The target is the quinol monooxygenase YgiN from Actinomycetes.

Target sequence: MITLYGFLRPKPDRADDVRQILTALVEPTRQEDGNLEYHVHEQSDGRFFLYEVWRSEEDLELHNTYPPLREFLEHVSDYLVEPPEAYLDTMISPWPDRPSRQALPVR

Starting antibody Fv, numbered sequentially along each chain: VH: QVQLVQSGAEVKKPGASVKVSCKASGYTFTFSYIHWVRQAPGQGLEWMGYINTLKGTTKYHQNFKDRVTMTRDTSISTAYMELSRLRSDDTAVYYCARRKENYWFPLPMDYWGQGTTVTVSS VL: DIVMSQSPSSLSASVGDRVTITCKSSQSIYDSQFDVYMLAWYQQKPGKSPKLLIYWASSRQSGVPDRFSGSGSGTDFTLTISSLQPEDFATYYCQQYFSGFTFGQGTKLEIK

Folding the sequences together gives this model.
Amino acid sequence: MITLYGFLRPKPDRADDVRQILTALVEPTRQEDGNLEYHVHEQSDGRFFLYEVWRSEEDLELHNTYPPLREFLEHVSDYLVEPPEAYLDTMISPWPDRPSRQALPVR
Amino acid sequence: QVQLVQSGAEVKKPGASVKVSCKASGYTFTFSYIHWVRQAPGQGLEWMGYINTLKGTTKYHQNFKDRVTMTRDTSISTAYMELSRLRSDDTAVYYCARRKENYWFPLPMDYWGQGTTVTVSS
Amino acid sequence: DIVMSQSPSSLSASVGDRVTITCKSSQSIYDSQFDVYMLAWYQQKPGKSPKLLIYWASSRQSGVPDRFSGSGSGTDFTLTISSLQPEDFATYYCQQYFSGFTFGQGTKLEIK
């Protein structure tokens, strides 16, 4: 199980474009078989934070072929003030195995 | 502010070893590679190798692989380069340089230390 | 190793001049997945460490003045300084980072 997280600082006049692009990636990415988590955040200073959990590196590499993602990454210098940060780590804590909780169990 | 501060100048005899340190500040040390590059007097830049500061794994240029060892201590955000069996043509300024880790594509070295002069003379 | 060849080895110019420095790689340094060339330019002043100017052949590092620009395609790349300032007299290096890390031999830019 692997985690990818990254930080993106948009050019001031491109912030709305970046927000729209990143948020449009969310639902299609969550439909990929190997995606466990995919979250986009906007921080108080306007920086975006991505947090992703993937079943395997192979599943993440398949995701890298997704055309809207590739198009964005090919043009990052048009959108961002600097190269994005992107970090790939191995998750050493176990994935949680917690059943759903209900206010009142049914018998 | 990203800053790389290297240890001071060294004078060595042929056959000795030298160990240069590179202390990083202003960023998360384990989110990077530390590269080592040397520059002989009046010459250009020569890449020696790098260390992945998180994993401790290394890659060395073939010209140095038998004589160079790169290490790090994450508790003090410091990388080290040791060059053994020194020769007079190892006289150079030795630089450390940061390369940010990036999953999507490789980046070049963006911040460099001030350099460490190593003089090898008999 | 991918060999990087710079031209010229040195040149003289005056404050306000437009200067071009070229760099040629012995093989492709193009990443087709991200449509970028893995080429950087560095500036080094006497007695100082190198400073990154350009990455991906044409993208300016943060804090680098607009007068510095990079271009190129295939195996041929150019650093342009559009109007030289007194602080621009230095040695300039190109570097590939596509396969290994290889520097050009440098171009010394001197005041005329």

All structures and binding effects described here are computed predictions that only experiments could confirm.

The first variant combines heavy-chain Y103H + light-chain Q33E. Heavy-chain Tyr103, in CDR-H3, rests against target Leu4, Leu60, Ala86 and Leu88, hydrogen-bonds to Asn64 and pairs its backbone with that of Ala86. Light-chain Gln33, in CDR-L1, makes a backbone hydrogen bond to target Arg70. The pair is expected to reduce affinity sharply. No reliable pose emerges; histidine may be too small and polar for the tyrosine's hydrophobic site, though either edit could be responsible.

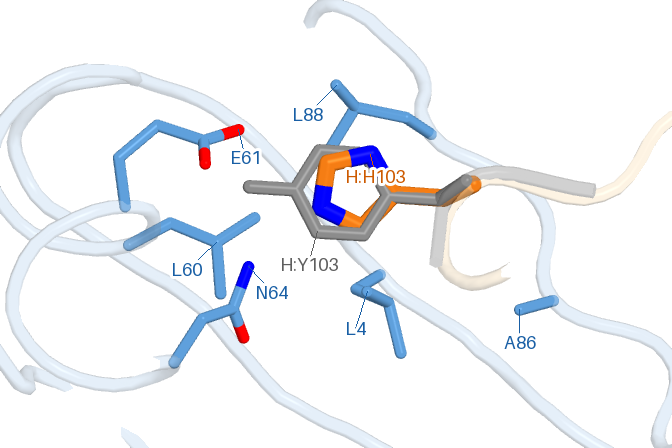
Heavy-chain Y103H, with the old side chain in gray, the new one in orange and target residues, including Leu4, Leu60, Asn64 and Leu88, in blue. The close-ups each come from a single predicted structure, whose polar contacts are dashed; the text goes by what most predictions agree on, which may be fewer bonds.

Heavy-chain F31K replaces a CDR-H1 phenylalanine that lies against target Tyr5 and Tyr87. This edit is expected to help, and it is carried forward. The lysine keeps the Tyr87 contact, hydrogen-bonds to Tyr5 and forms a salt bridge with target Asp89. Its hydrocarbon stem probably preserves some packing while its charged tip engages partners that phenylalanine cannot.

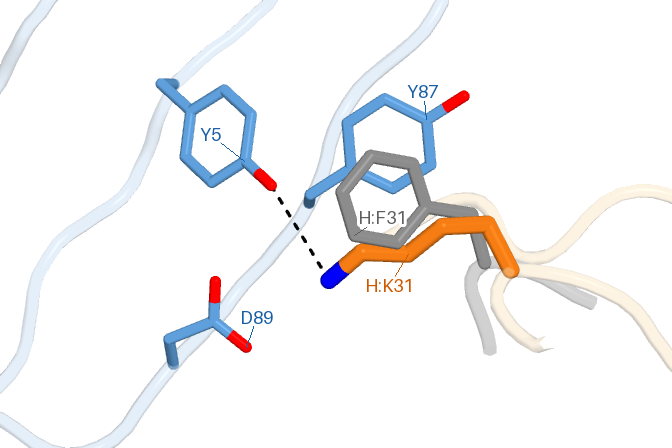
Heavy-chain F31K beside target Tyr5, Tyr87 and Asp89.

Heavy-chain E101A shortens a CDR-H3 glutamate that only grazes target Ala86, Tyr87 and Leu88. Relative to the best design so far, it is expected to hurt. Alanine no longer reaches Leu88, heavy-chain Asn102 gains a hydrogen bond to the target Ala86 backbone, and heavy-chain Trp104 loses target Leu73. A residue with little direct contact may thus influence how its loop sits.

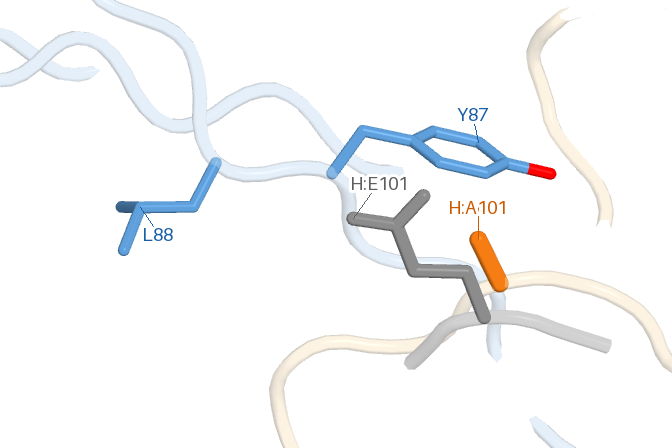
Heavy-chain E101A near target Tyr87 and Leu88.

Next door, heavy-chain N102D alters an asparagine that hydrogen-bonds to the backbone of target Pro84. The change is expected to reduce affinity. Aspartate bonds to the target Ala86 backbone instead, plausibly because its side chain cannot donate a hydrogen bond to the Pro84 carbonyl as an amide can.

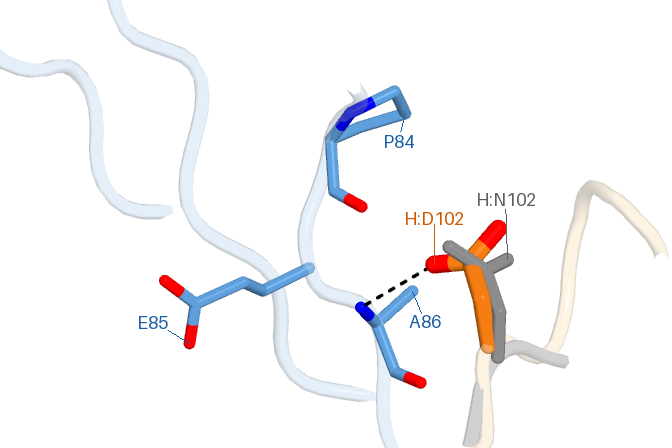
Heavy-chain N102D with target Pro84, Glu85 and Ala86.

Heavy-chain Y103L + light-chain D35E changes both the tyrosine lodged among the target's leucines and a CDR-L1 aspartate that brushes target Glu74. Together they are expected to hurt badly, and the complex cannot be modelled with confidence. Leucine is hydrophobic but lacks the ring and hydroxyl, which may matter here, although the tyrosine edit is again not isolated.

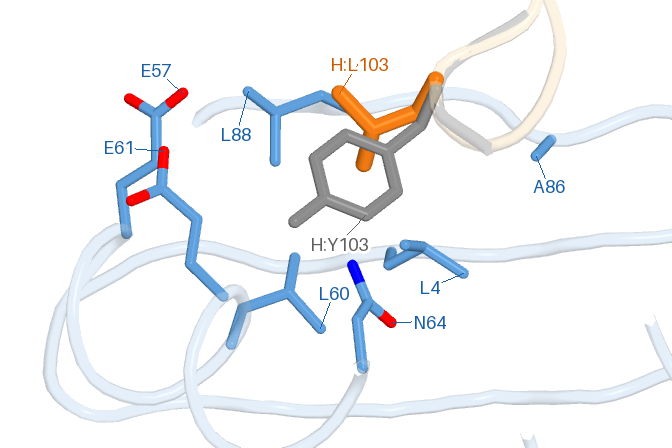
Heavy-chain Y103L among target residues including Leu4, Leu60, Asn64, Ala86 and Leu88.

Heavy-chain N102V puts valine in place of the asparagine bonded to target Pro84. Affinity is expected to fall steeply. There is no dependable pose to inspect, but valine, like aspartate, lacks a side-chain donor, and its branching may also strain the loop.

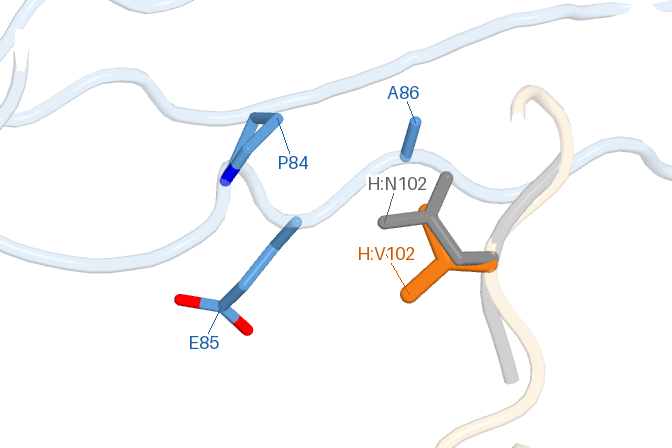
Heavy-chain N102V alongside target Pro84, Glu85 and Ala86.

In heavy-chain W104D + light-chain D35H, the outgoing tryptophan covers target Leu73, Pro84 and Ala86, while the outgoing aspartate skims target Glu74. This variant is expected to reduce affinity greatly, and its placement on the target is uncertain. Trading a large ring for a small charge on a nonpolar surface is the likelier cause, though the histidine may contribute.

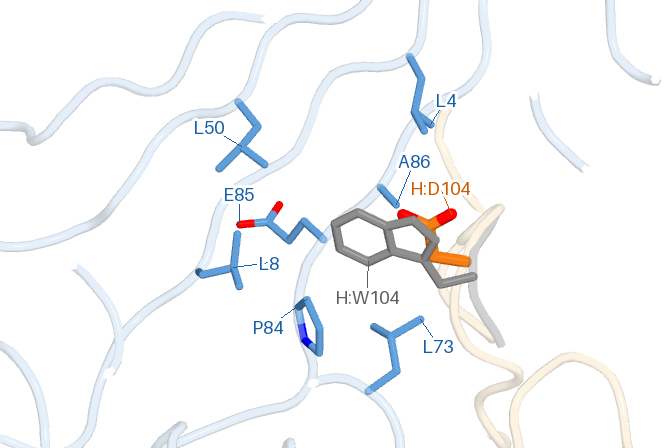
Heavy-chain W104D amid target residues including Leu4, Leu73, Pro84 and Ala86.

Light-chain S59T adds a methyl group to a CDR-L2 serine in marginal contact with target Ser77. It is expected to leave affinity about the same and is not kept. Threonine makes no lasting target contact, and heavy-chain Trp104 picks up target Leu50 without evident benefit. This peripheral position seems to tolerate a small change.

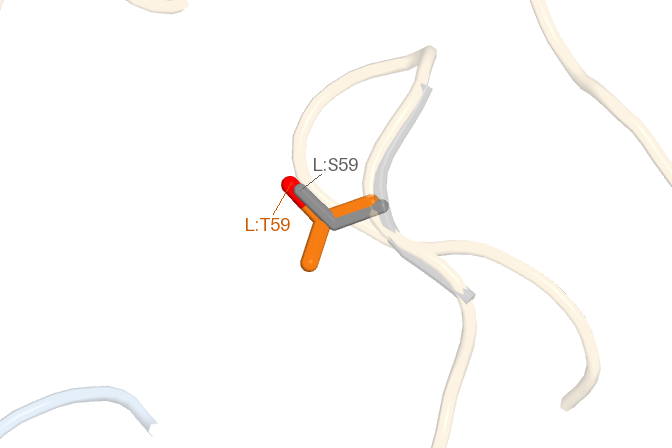
Light-chain S59T, with the old binder laid onto the new pose and no target residue close enough to draw.

Light-chain Y30L + F98Y changes aromatic residues in CDR-L1 and CDR-L3, neither of which consistently touches the target. The combination is expected to enhance affinity, so both edits join F31K in the best design so far. The new residues make no steady contact either, leaving the gain unexplained by contacts and attributable only to the pair.

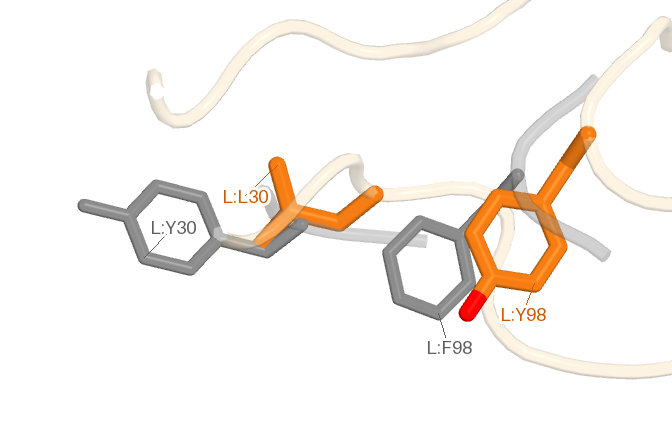
Light-chain Y30L + F98Y, with no target residue near enough to show.

Heavy-chain L107Q + light-chain Q33D replaces a CDR-H3 leucine resting on target Pro83 and the glutamine whose backbone bonds to target Arg70. These edits are expected to hurt. Aspartate keeps that bond and adds a salt bridge to Arg70, but the new heavy-chain glutamine leaves Pro83. Light-chain contacts with target Val76 and Ser77 also vanish. Although CDR-H3 gains contacts with target Leu8 and Leu88, heavy-chain Glu101 approaches the like charge of target Asp89. The losses and repulsion may outweigh the additions.

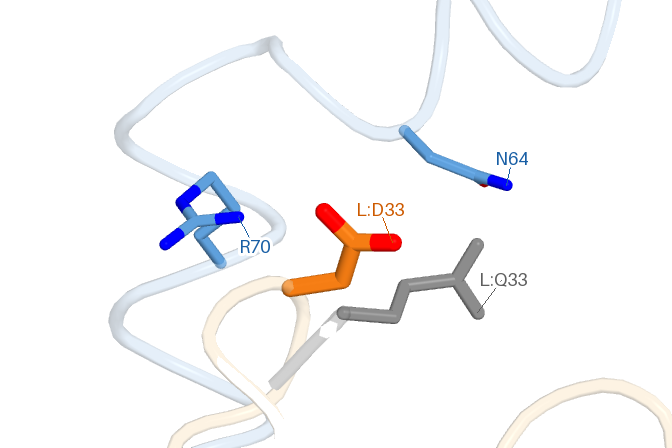
Light-chain Q33D with target Asn64 and Arg70.

Light-chain D35N neutralizes an aspartate that, in the best design so far, forms a salt bridge with target Arg70 but lies close to the negative target Glu74. The edit is expected to enhance affinity and is retained. Asparagine gives up the salt bridge and settles against Glu74 with a hydrogen bond. Turning repulsion into attraction is apparently worth more than the lost ion pair.

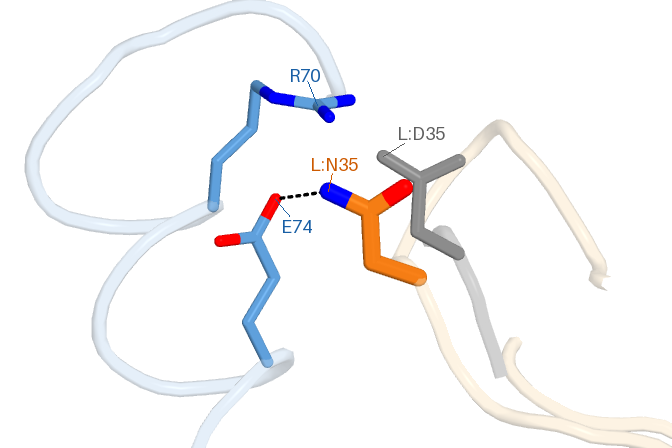
Light-chain D35N near target Arg70 and Glu74.

Light-chain Q33S shortens the glutamine that bonds to target Arg70 through its backbone. This is expected to hurt severely. The backbone bond survives, yet light-chain Phe34 loses its packing against target Asn64 and Arg70, and light-chain Asn35 loses its hydrogen bond to target Glu74. The glutamine may therefore help position its CDR-L1 neighbors.

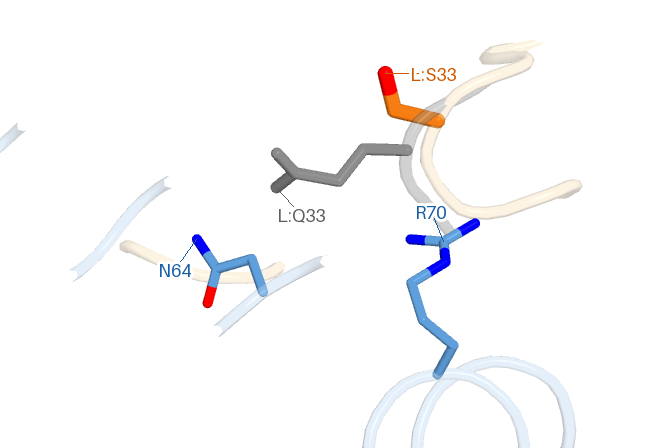
Light-chain Q33S beside target Asn64 and Arg70.

Heavy-chain E101P + F105L alters the glutamate that grazes target Ala86 through Leu88 and a CDR-H3 phenylalanine spanning target Leu73, Val76 and Pro84. A large reduction in affinity is expected. Proline lies against target Tyr87 and heavy-chain Trp104 gains target Gly6 and Leu8, but the new leucine reaches only Leu73 and Val76. The missing Pro84 contact, a loop constrained by proline, or both could account for the result.

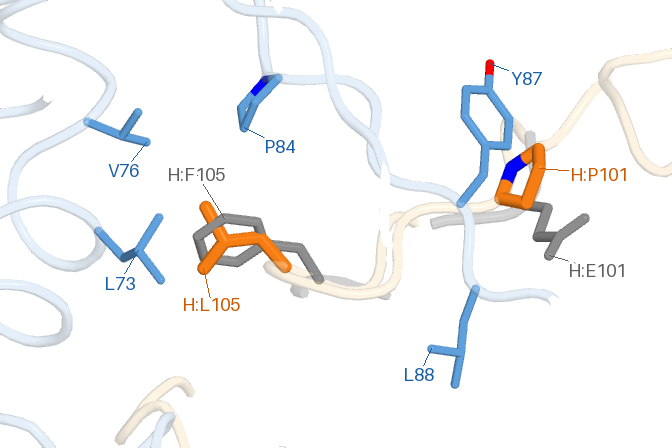
Heavy-chain E101P + F105L with target Leu73, Val76, Pro84, Tyr87 and Leu88.

Light-chain W56M + S59Y replaces a CDR-L2 tryptophan lying across target Val76 and Pro83, along with the serine near target Ser77. The pair is expected to hurt greatly. Methionine holds only Pro83, while tyrosine contacts Pro83 and Ser77 and hydrogen-bonds to the latter's backbone. Despite new CDR-H3 contacts with target Glu85 and Ala86, heavy-chain Leu107 loses Pro83 and light-chain Phe34 loses target Arg70. The added contacts probably fail to make up for the disturbed packing.

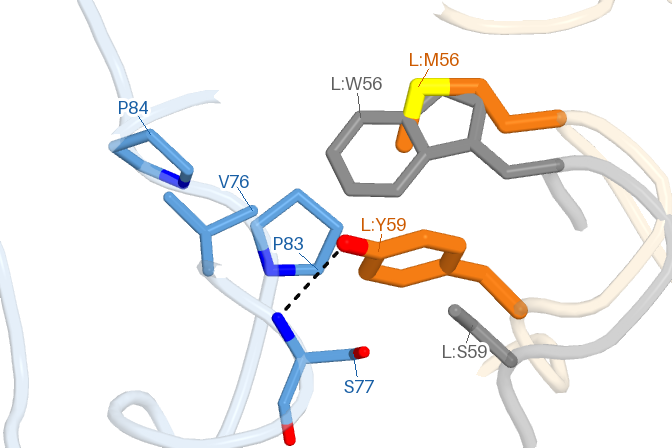
Light-chain W56M + S59Y with target Val76, Ser77, Pro83 and Pro84.

Heavy-chain K100S removes a CDR-H3 lysine that forms a salt bridge with target Glu85. It is expected to reduce affinity. Serine finds no stable partner on the target, and CDR-L1 loses packing against target Arg70 and the hydrogen bond to Glu74. A long, positive side chain appears useful here.

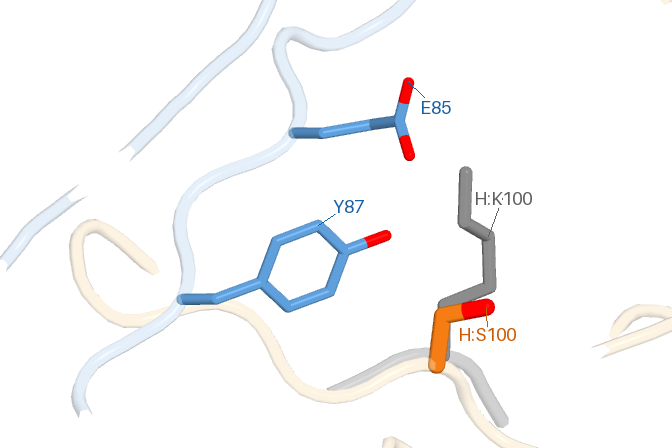
Heavy-chain K100S near target Glu85 and Tyr87.

Heavy-chain K100R + light-chain M38L exchanges that same salt-bridging lysine and a CDR-L1 methionine with no persistent target contact. The variant is expected to help, and both edits are kept. Arginine only brushes target Pro83 and Glu85, and leucine makes no steady contact, so the contacts do not explain the gain. Positive charge near Glu85 may suffice without a fixed salt bridge, but neither edit can be credited alone.

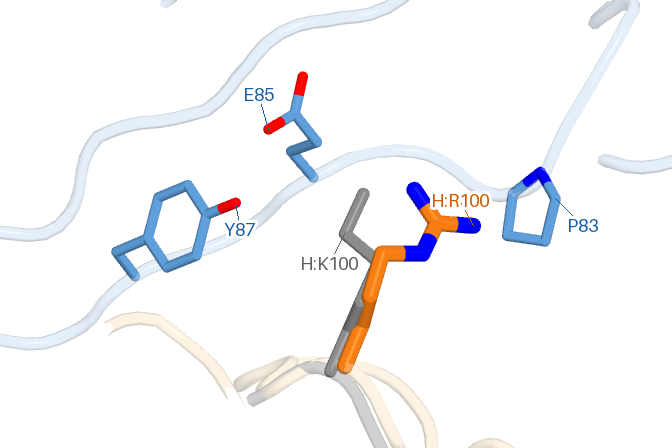
Heavy-chain K100R with target Pro83, Glu85 and Tyr87.

The best design overall carries heavy-chain F31K + K100R and light-chain Y30L + D35N + M38L + F98Y. It is predicted to bind far better than the starting design, with a confidently modelled interface.

Its sequence is: VH: QVQLVQSGAEVKKPGASVKVSCKASGYTFTKSYIHWVRQAPGQGLEWMGYINTLKGTTKYHQNFKDRVTMTRDTSISTAYMELSRLRSDDTAVYYCARRRENYWFPLPMDYWGQGTTVTVSS VL: DIVMSQSPSSLSASVGDRVTITCKSSQSILDSQFNVYLLAWYQQKPGKSPKLLIYWASSRQSGVPDRFSGSGSGTDFTLTISSLQPEDFATYYCQQYYSGFTFGQGTKLEIK

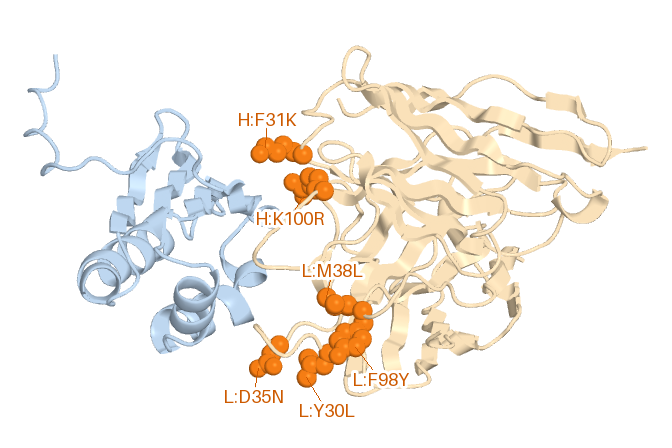
The whole final complex, with the target in pale blue, the binder in pale orange and the side chains that differ from the start as orange spheres.

Against this target, the predictions favor an aromatic CDR-H3 over a hydrophobic surface formed by strands, helices and a loop. Heavy-chain Tyr103 meets target Leu4, Leu60 and Leu88 and bonds to Asn64, while heavy-chain Trp104 and Phe105 cover target Leu73 and Pro84. Heavy-chain Leu107 and light-chain Phe34, Tyr55 and Trp56 extend the packing around target Leu73, Val76 and Pro83.

Around this core, they favor matched polar groups: lysine at heavy-chain 31 for target Tyr5 and Asp89, a positive residue at heavy-chain 100 near target Glu85, and asparagines at heavy-chain 102 and light-chain 35 for the target's Pro84 backbone and Glu74, respectively. Heavy-chain Glu101 and light-chain Gln33 seem worth keeping as loop supports. The predictions argue against negative charge beside target Glu74 and, on evidence from paired edits only, against shrinking the core aromatics or giving up hydrophobic packing for a new polar contact.